The site on dTDP-4-dehydrorhamnose 3,5-epimerase considered here mixes aromatic rings with closely spaced acidic and basic side chains. A binder has to cover the rings while finding partners for the charges beside them, which are costly to take out of water. All structures and binding effects described below were computed, and none was measured.

Target sequence: MTEEITRTKFLQPEKKPIDGVIIHPLRVIPDERGRLMEIMRRDDPFFNGFGQVYMTTVYPGVVKAWHYHAVQVDRFTCIKGMIKAVLYDDRENSPTRGALNEIFMGEHNPCLVVIPAGVYHGWKCVGESEAYVVNVPSEPYNRTDPDEYRLDPHVGGIPYDWSRVDG

Starting nanobody (VHH) sequence: QVQLVESGGGLVQAGGSLRLSCAASGYTFPIHLMGWFRQAPGKEREGVAAMYIKIGKTLYADSVKGRFTISRDKGKNTVYLQMDSLKPEDTATYYCAADAGVGPDYPDYHWGQGTQVTVSS

Numbering is sequential along each chain, without an antibody scheme. Initially, the binder's CDR1 lay against target R143, T144 and P146, its CDR2 met target Y68, Y120 and Y149, and its CDR3 reached target Y54, H67, Y141 and R150. Each variant was compared with its parent, the best design up to that point.

## Variant 1: H32I/G101I

H32I/G101I was predicted to be deleterious, and the starting design remained the parent. In CDR1, H32 had rested on target P146, while the backbone of G101 in CDR3 had hydrogen-bonded to target R150. With the isoleucines, no reliable binding arrangement emerged. Their branched side chains may have fitted poorly, but neither replacement could be blamed individually.

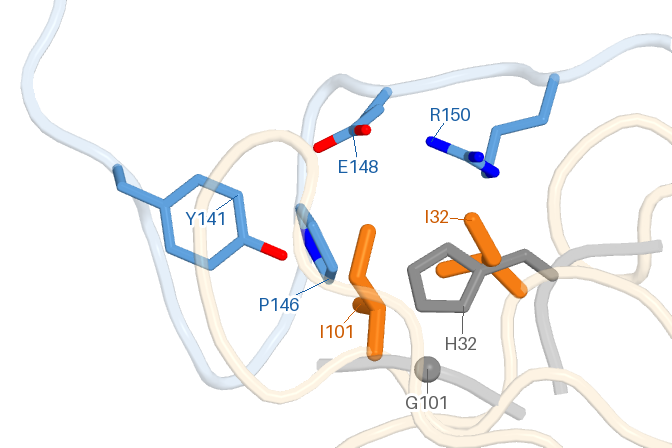
H32I/G101I near target Y141, P146, E148 and R150, with old side chains in gray, new ones in orange and target residues in blue. Dashes in these pictures mark polar contacts in a single prediction; the text counts only contacts that most of the models share.

## Variant 2: G101P

G101P, in CDR3, was predicted to be beneficial and was carried forward. The binder shifted, and this position's backbone hydrogen bond moved from target R150 to target R143. Binder D105 gained a salt bridge with target R150, although binder F37 left target V155 and binder Y52 lost its contacts with target Y68 and Y120. Proline restricts the backbone far more than glycine, so it may have held the loop in a shape that suited the site.

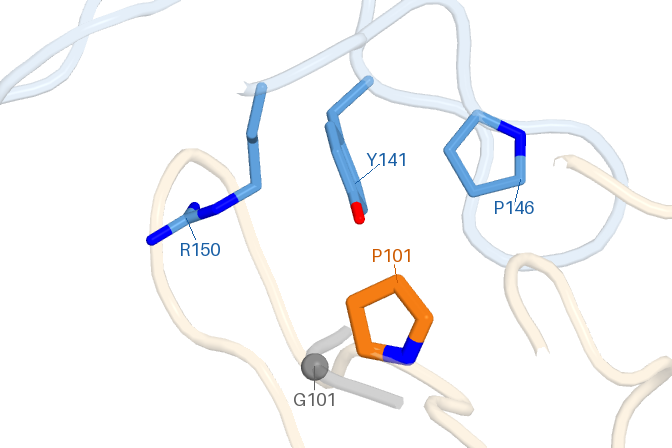
G101P beside target Y141, P146 and R150.

## Variant 3: H32V/V102W

The prediction for H32V/V102W was strongly deleterious. In the parent, H32 touched target P146 and hydrogen-bonded to the backbone of target E148, and V102 in CDR3 lay against target R143. The variant could not be placed with confidence. Valine cannot make histidine's side-chain hydrogen bonds, and tryptophan needs much more room than valine, so either replacement could have contributed.

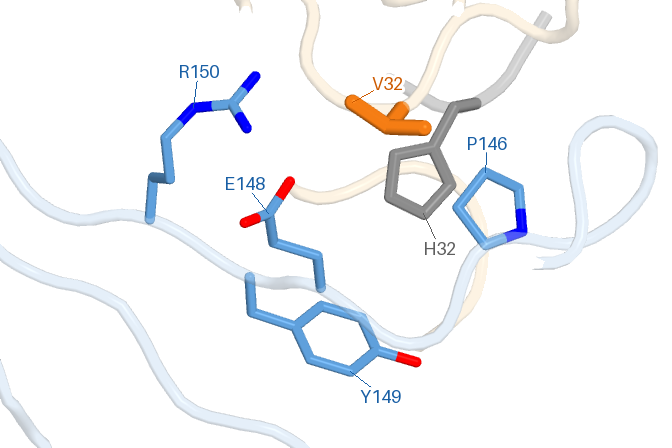
H32V with target P146, E148, Y149 and R150.

## Variant 4: G103Y/D105S

The CDR3 pair G103Y/D105S was predicted to be strongly deleterious. The backbone of G103 had hydrogen-bonded to target Y141. D105 had hydrogen-bonded to target H67 and formed a salt bridge with target R150, while its backbone bonded to target E148 despite their like charges. The modelled complex became uncertain, possibly because tyrosine crowded the loop, serine removed a useful charge, or both.

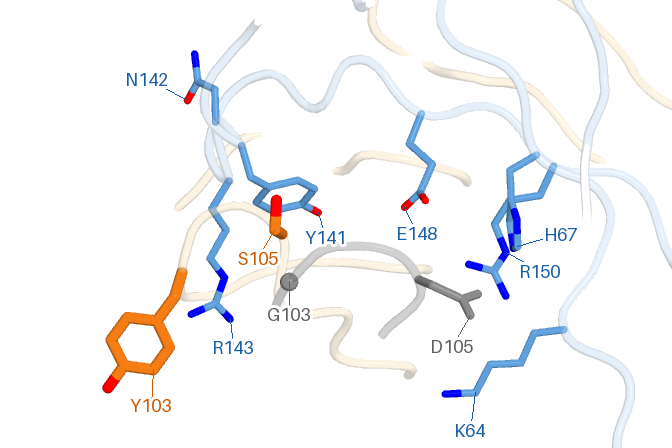
G103Y/D105S laid onto the parent's pose, among target K64, H67, Y141, R143, E148 and R150.

## Variant 5: P104Q

On its own, P104Q had a strongly deleterious predicted effect. This CDR3 proline had nestled against target Y54 and Y141, and no dependable pose was found without it. A proline ring offers a compact nonpolar surface to aromatic neighbours while constraining the loop. Flexible, polar glutamine probably served neither purpose well.

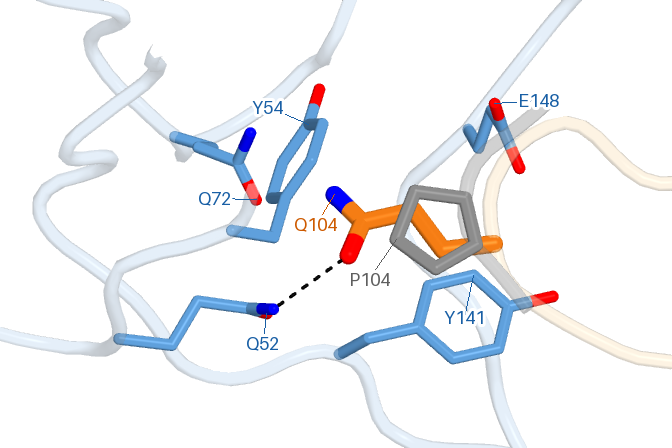
P104Q near target Q52, Y54, Q72, Y141 and E148.

## Variant 6: P101M

P101M was also predicted to be strongly deleterious. The backbone of P101 had hydrogen-bonded to target R143, whereas the methionine variant had no well-defined placement. Since methionine is also nonpolar, the earlier gain from proline more likely came from its compact shape or backbone restraint than from hydrophobicity alone.

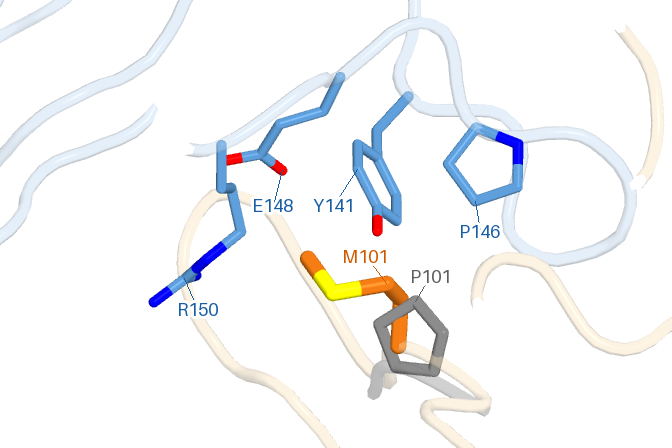
P101M beside target Y141, P146, E148 and R150.

## Variant 7: F29D/H32G/M34S

Changing CDR1 with F29D/H32G/M34S was strongly deleterious in the prediction. F29 had covered target R143 and T144, H32 had engaged target P146 and E148, and M34 had made no consistent target contact. No trustworthy complex resulted, even though aspartate might in principle pair with arginine. Lost aromatic packing or weaker internal support for the loop could have mattered, but the replacements' effects could not be separated.

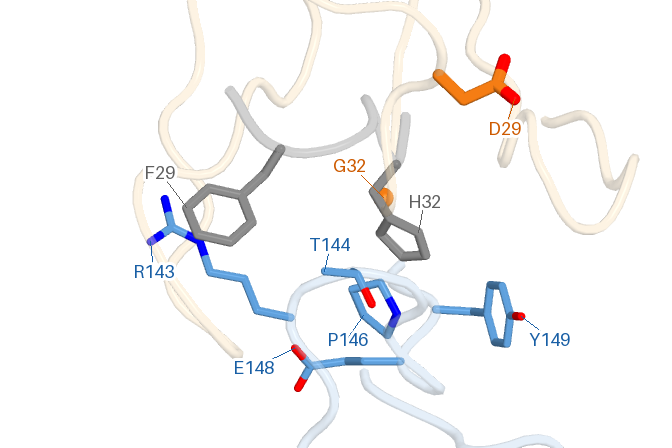
F29D and H32G laid onto the parent's pose, with target R143, T144, P146, E148 and Y149.

## Variant 8: D105P

D105P was predicted to be deleterious. The CDR3 aspartate had linked to target H67, E148 and R150, but the proline only grazed target Y141 and R150, with the binder in a different pose. Proline has neither a carboxylate nor a backbone NH, which probably made it a poor match for this polar part of the site.

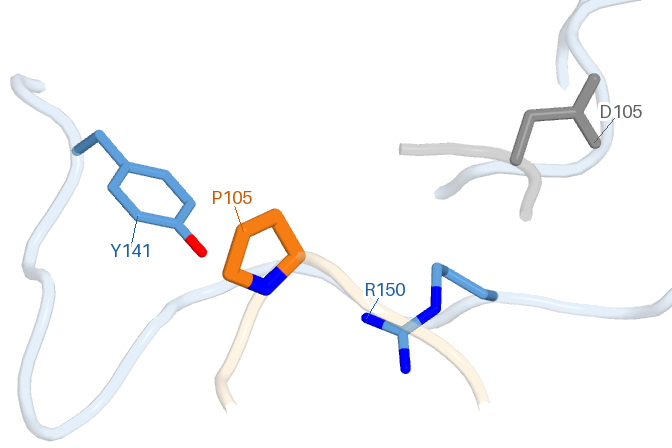
D105P near target Y141 and R150, with the parent laid onto the new pose.

## Variant 9: L33R/V102R

L33R/V102R was predicted to be strongly beneficial, and this variant became the parent. In CDR1, L33 had lacked a steady target partner. In the shifted pose, R33 hydrogen-bonded to the backbone of target R150, although this brought like charges close together. In CDR3, R102 only brushed target R143, where valine had packed.

Arginine's reach to a backbone acceptor may have outweighed the repulsion. However, neither replacement was tried alone, and the contacts did not fully explain so large a gain.

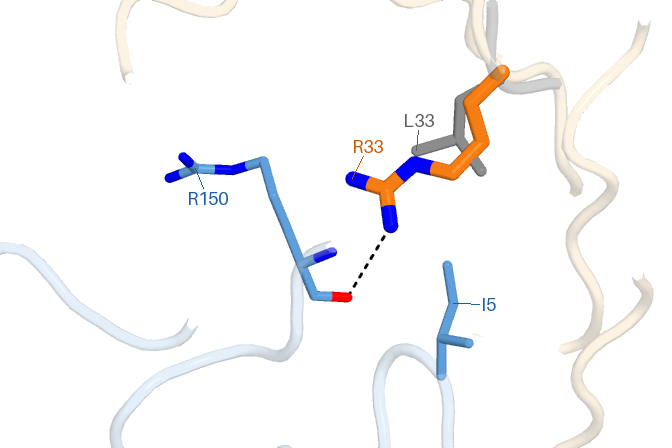
L33R with target I5 and R150.

## Variant 10: Y52M/P107S

For Y52M/P107S, the predicted effect was strongly deleterious. Y52 in CDR2 had lain against target Y149 and hydrogen-bonded to the backbone of target R150, while P107 in CDR3 had packed against that same arginine. The variant's placement was unresolved. Both replacements may have disturbed the fit around target R150, in unknown proportions.

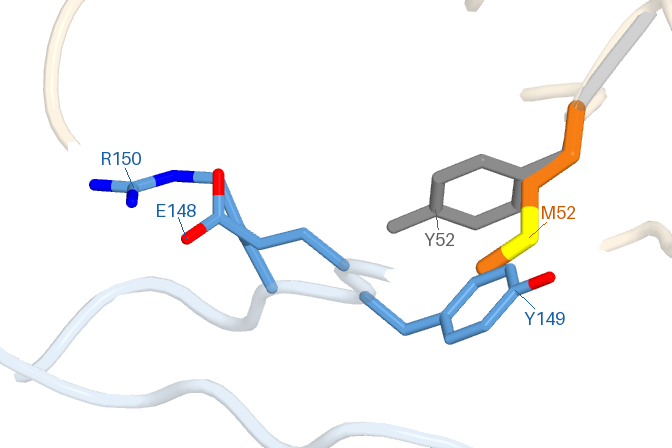
Y52M laid onto the parent's pose, beside target E148, Y149 and R150.

## Variant 11: R33S/Y52E/L59M

R33S/Y52E/L59M was predicted to be strongly deleterious. Binder R33 and Y52 had both bonded to the backbone of target R150, and L59 in CDR2 had touched target I5 and R7. No convincing pose remained. Serine lacks arginine's reach, and glutamate would put a charge where a ring had met target Y149, near the acidic target E148. Either was a plausible cause, and L59M could not be excluded.

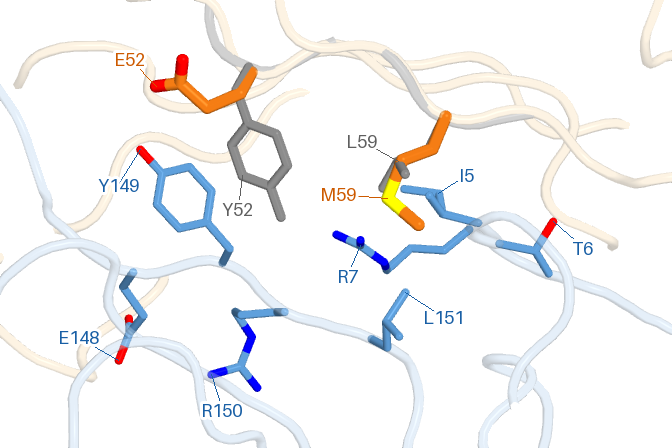
Y52E and L59M laid onto the parent's pose, near target I5, R7, E148, Y149, R150 and L151.

## Variant 12: P30A

P30A, in CDR1, was predicted to be neutral and was not kept. Proline had rested on target T144, whereas alanine made only glancing contact with target R143. Binder F29 lost its packing against target R143 and binder K54 its salt bridge with target D145, while binder K65 gained contact with target T8. The lost contacts appeared dispensable or replaceable in this parent.

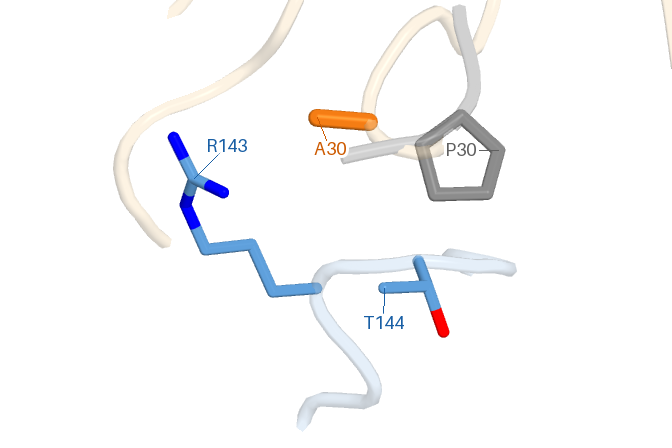
P30A next to target R143 and T144.

## Variant 13: Y52M

Tried alone, Y52M was predicted to be strongly deleterious. Methionine kept contact with target Y149 and added target Y68 and L151, but the hydrogen bond to the backbone of target R150 disappeared. As the pose shifted, binder G103 lost its bond to target Y141, and binder D105 lost its packing against target H67 and its bond to target E148.

New contacts from binder R33 and D99 to target R150, and from binder D105 to target T56, did not compensate. In this parent, broader packing by CDR2 seemed to come at a cost to the fit of CDR3.

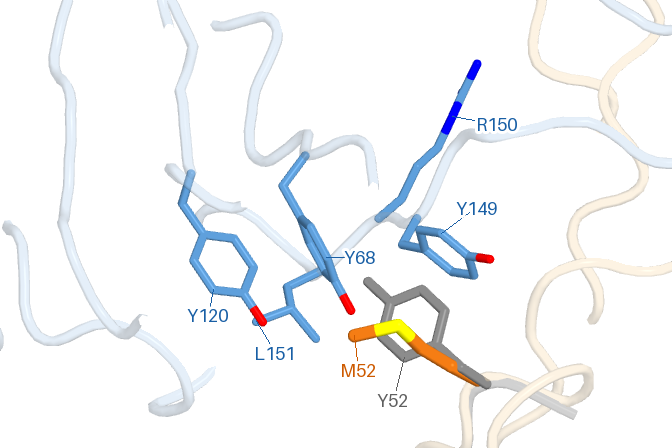
Y52M among target Y68, Y120, Y149, R150 and L151, with the parent laid onto the new pose.

## Variant 14: G103A

The prediction for G103A was deleterious. Glycine's backbone hydrogen bond to target Y141 gave way to marginal contact with target Y141 and E148. The binder moved, and its R72 gained a salt bridge with target E3. Even a methyl group may have crowded this part of CDR3 or disfavored a backbone shape accessible to glycine.

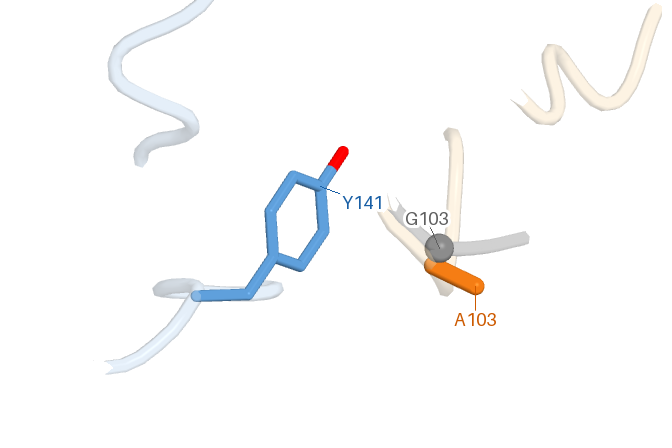
G103A beside target Y141.

## Variant 15: P30S/Y52L

P30S/Y52L was predicted to be strongly deleterious. P30 had contacted target T144, and Y52 had engaged target Y149 and R150, but the variant could not be positioned reliably. Leucine lacks tyrosine's ring and hydroxyl. The earlier single replacements made position 52 the likelier cause, although serine at position 30 need not behave like alanine.

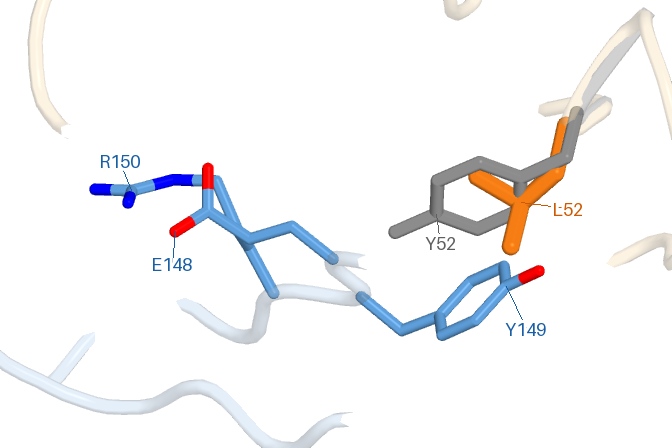
Y52L laid onto the parent's pose, with target E148, Y149 and R150.

## Variant 16: H32G/R33V/Y52M

H32G/R33V/Y52M was predicted to be beneficial, and all three replacements were carried forward. G32 only skimmed target E148 and Y149, giving up histidine's packing and hydrogen bond. Positions 33 and 52 no longer bonded to the backbone of target R150. Instead, V33 packed against target Y149, and M52 against target Y68, Y120 and Y149.

In the shifted pose, binder P30 gained contact with target P146, and framework F37 with target D152 and V155. Binder G103 and D105 lost their backbone bonds to target Y141 and E148, respectively, but D105 also escaped the nearby negative charge of target E148.

Since Y52M alone had been strongly deleterious in the same parent, the CDR1 replacements changed the balance. Their smaller side chains may have let valine and methionine settle together against the target's tyrosines.

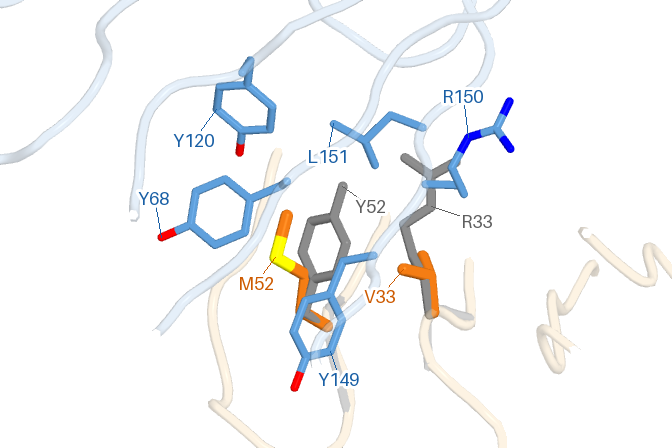
R33V and Y52M among target Y68, Y120, Y149, R150 and L151, with the parent laid onto the new pose.

## Variant 17: L59F/G103L/D105N

L59F/G103L/D105N had a deleterious predicted effect and was not kept. F59 retained leucine's contact with target L151 and exchanged target G157 for I158. L103, like the glycine before it, made only faint contact around target Y141. N105 kept a hydrogen bond to target T56, packed against target Y54 and W123, and bonded through its backbone to target E148, but lost aspartate's salt bridges with target K64 and R150.

Binder D99 gained a salt bridge with target R150, yet the missing charge at position 105 remained a plausible cost. So did leucine at position 103, given the result with alanine.

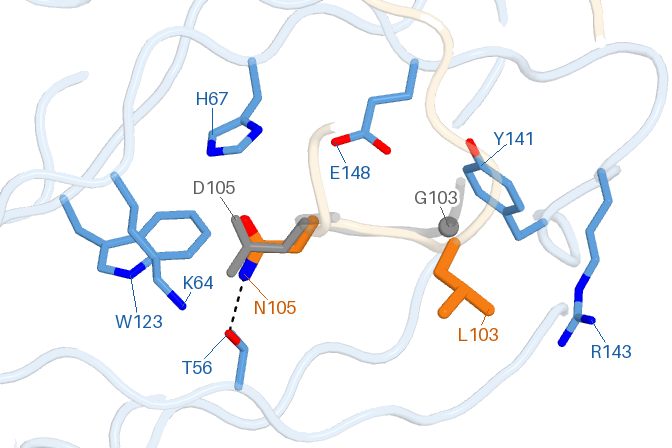
G103L and D105N near target T56, K64, H67, W123, Y141, R143 and E148.

## The final design and what the target favors

Variant 16 was the best design overall, with far better predicted binding than the start. Relative to the starting nanobody, it carried H32G/L33V/Y52M/G101P/V102R.

Final sequence: QVQLVESGGGLVQAGGSLRLSCAASGYTFPIGVMGWFRQAPGKEREGVAAMMIKIGKTLYADSVKGRFTISRDKGKNTVYLQMDSLKPEDTATYYCAADAPRGPDYPDYHWGQGTQVTVSS

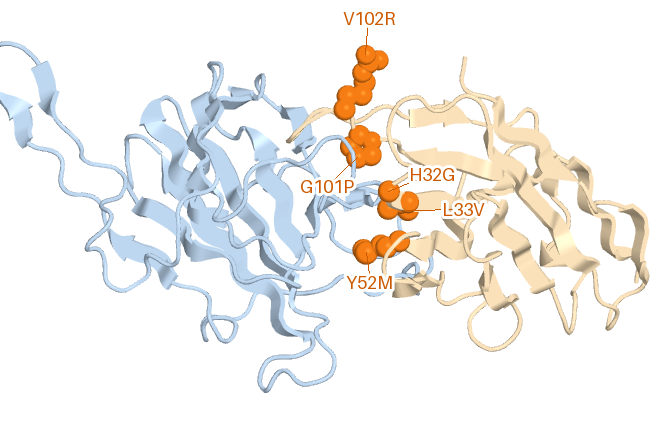
The whole final complex, with the target in pale blue, the binder in pale orange and side chains that differ from the start as orange spheres.

The final interface was modelled with confidence. In CDR3, the predictions favored proline at 101 beside target Y141 and E148, glycine at 103, proline at 104 against target Y54 and Y141, and aspartate at 105 to pair with target K64 and R150. Binder R102 was retained, but its own contribution was never established.

At the target's Y68, Y120 and Y149, the predictions favored nonpolar packing from binder M52 and V33, accompanied by G32. With H32 and R33 in the binder, tyrosine was preferred at 52. Around these regions, binder F29 covered target R143, binder K54 paired with target D145, and framework F37 and G47 held target V155.

The predictions argued against replacing the prolines at 101 and 104 with flexible side chains, adding bulk at 103, or removing the charge at 105. They also argued against changing position 52 in isolation, since methionine there was favored only when positions 32 and 33 changed with it.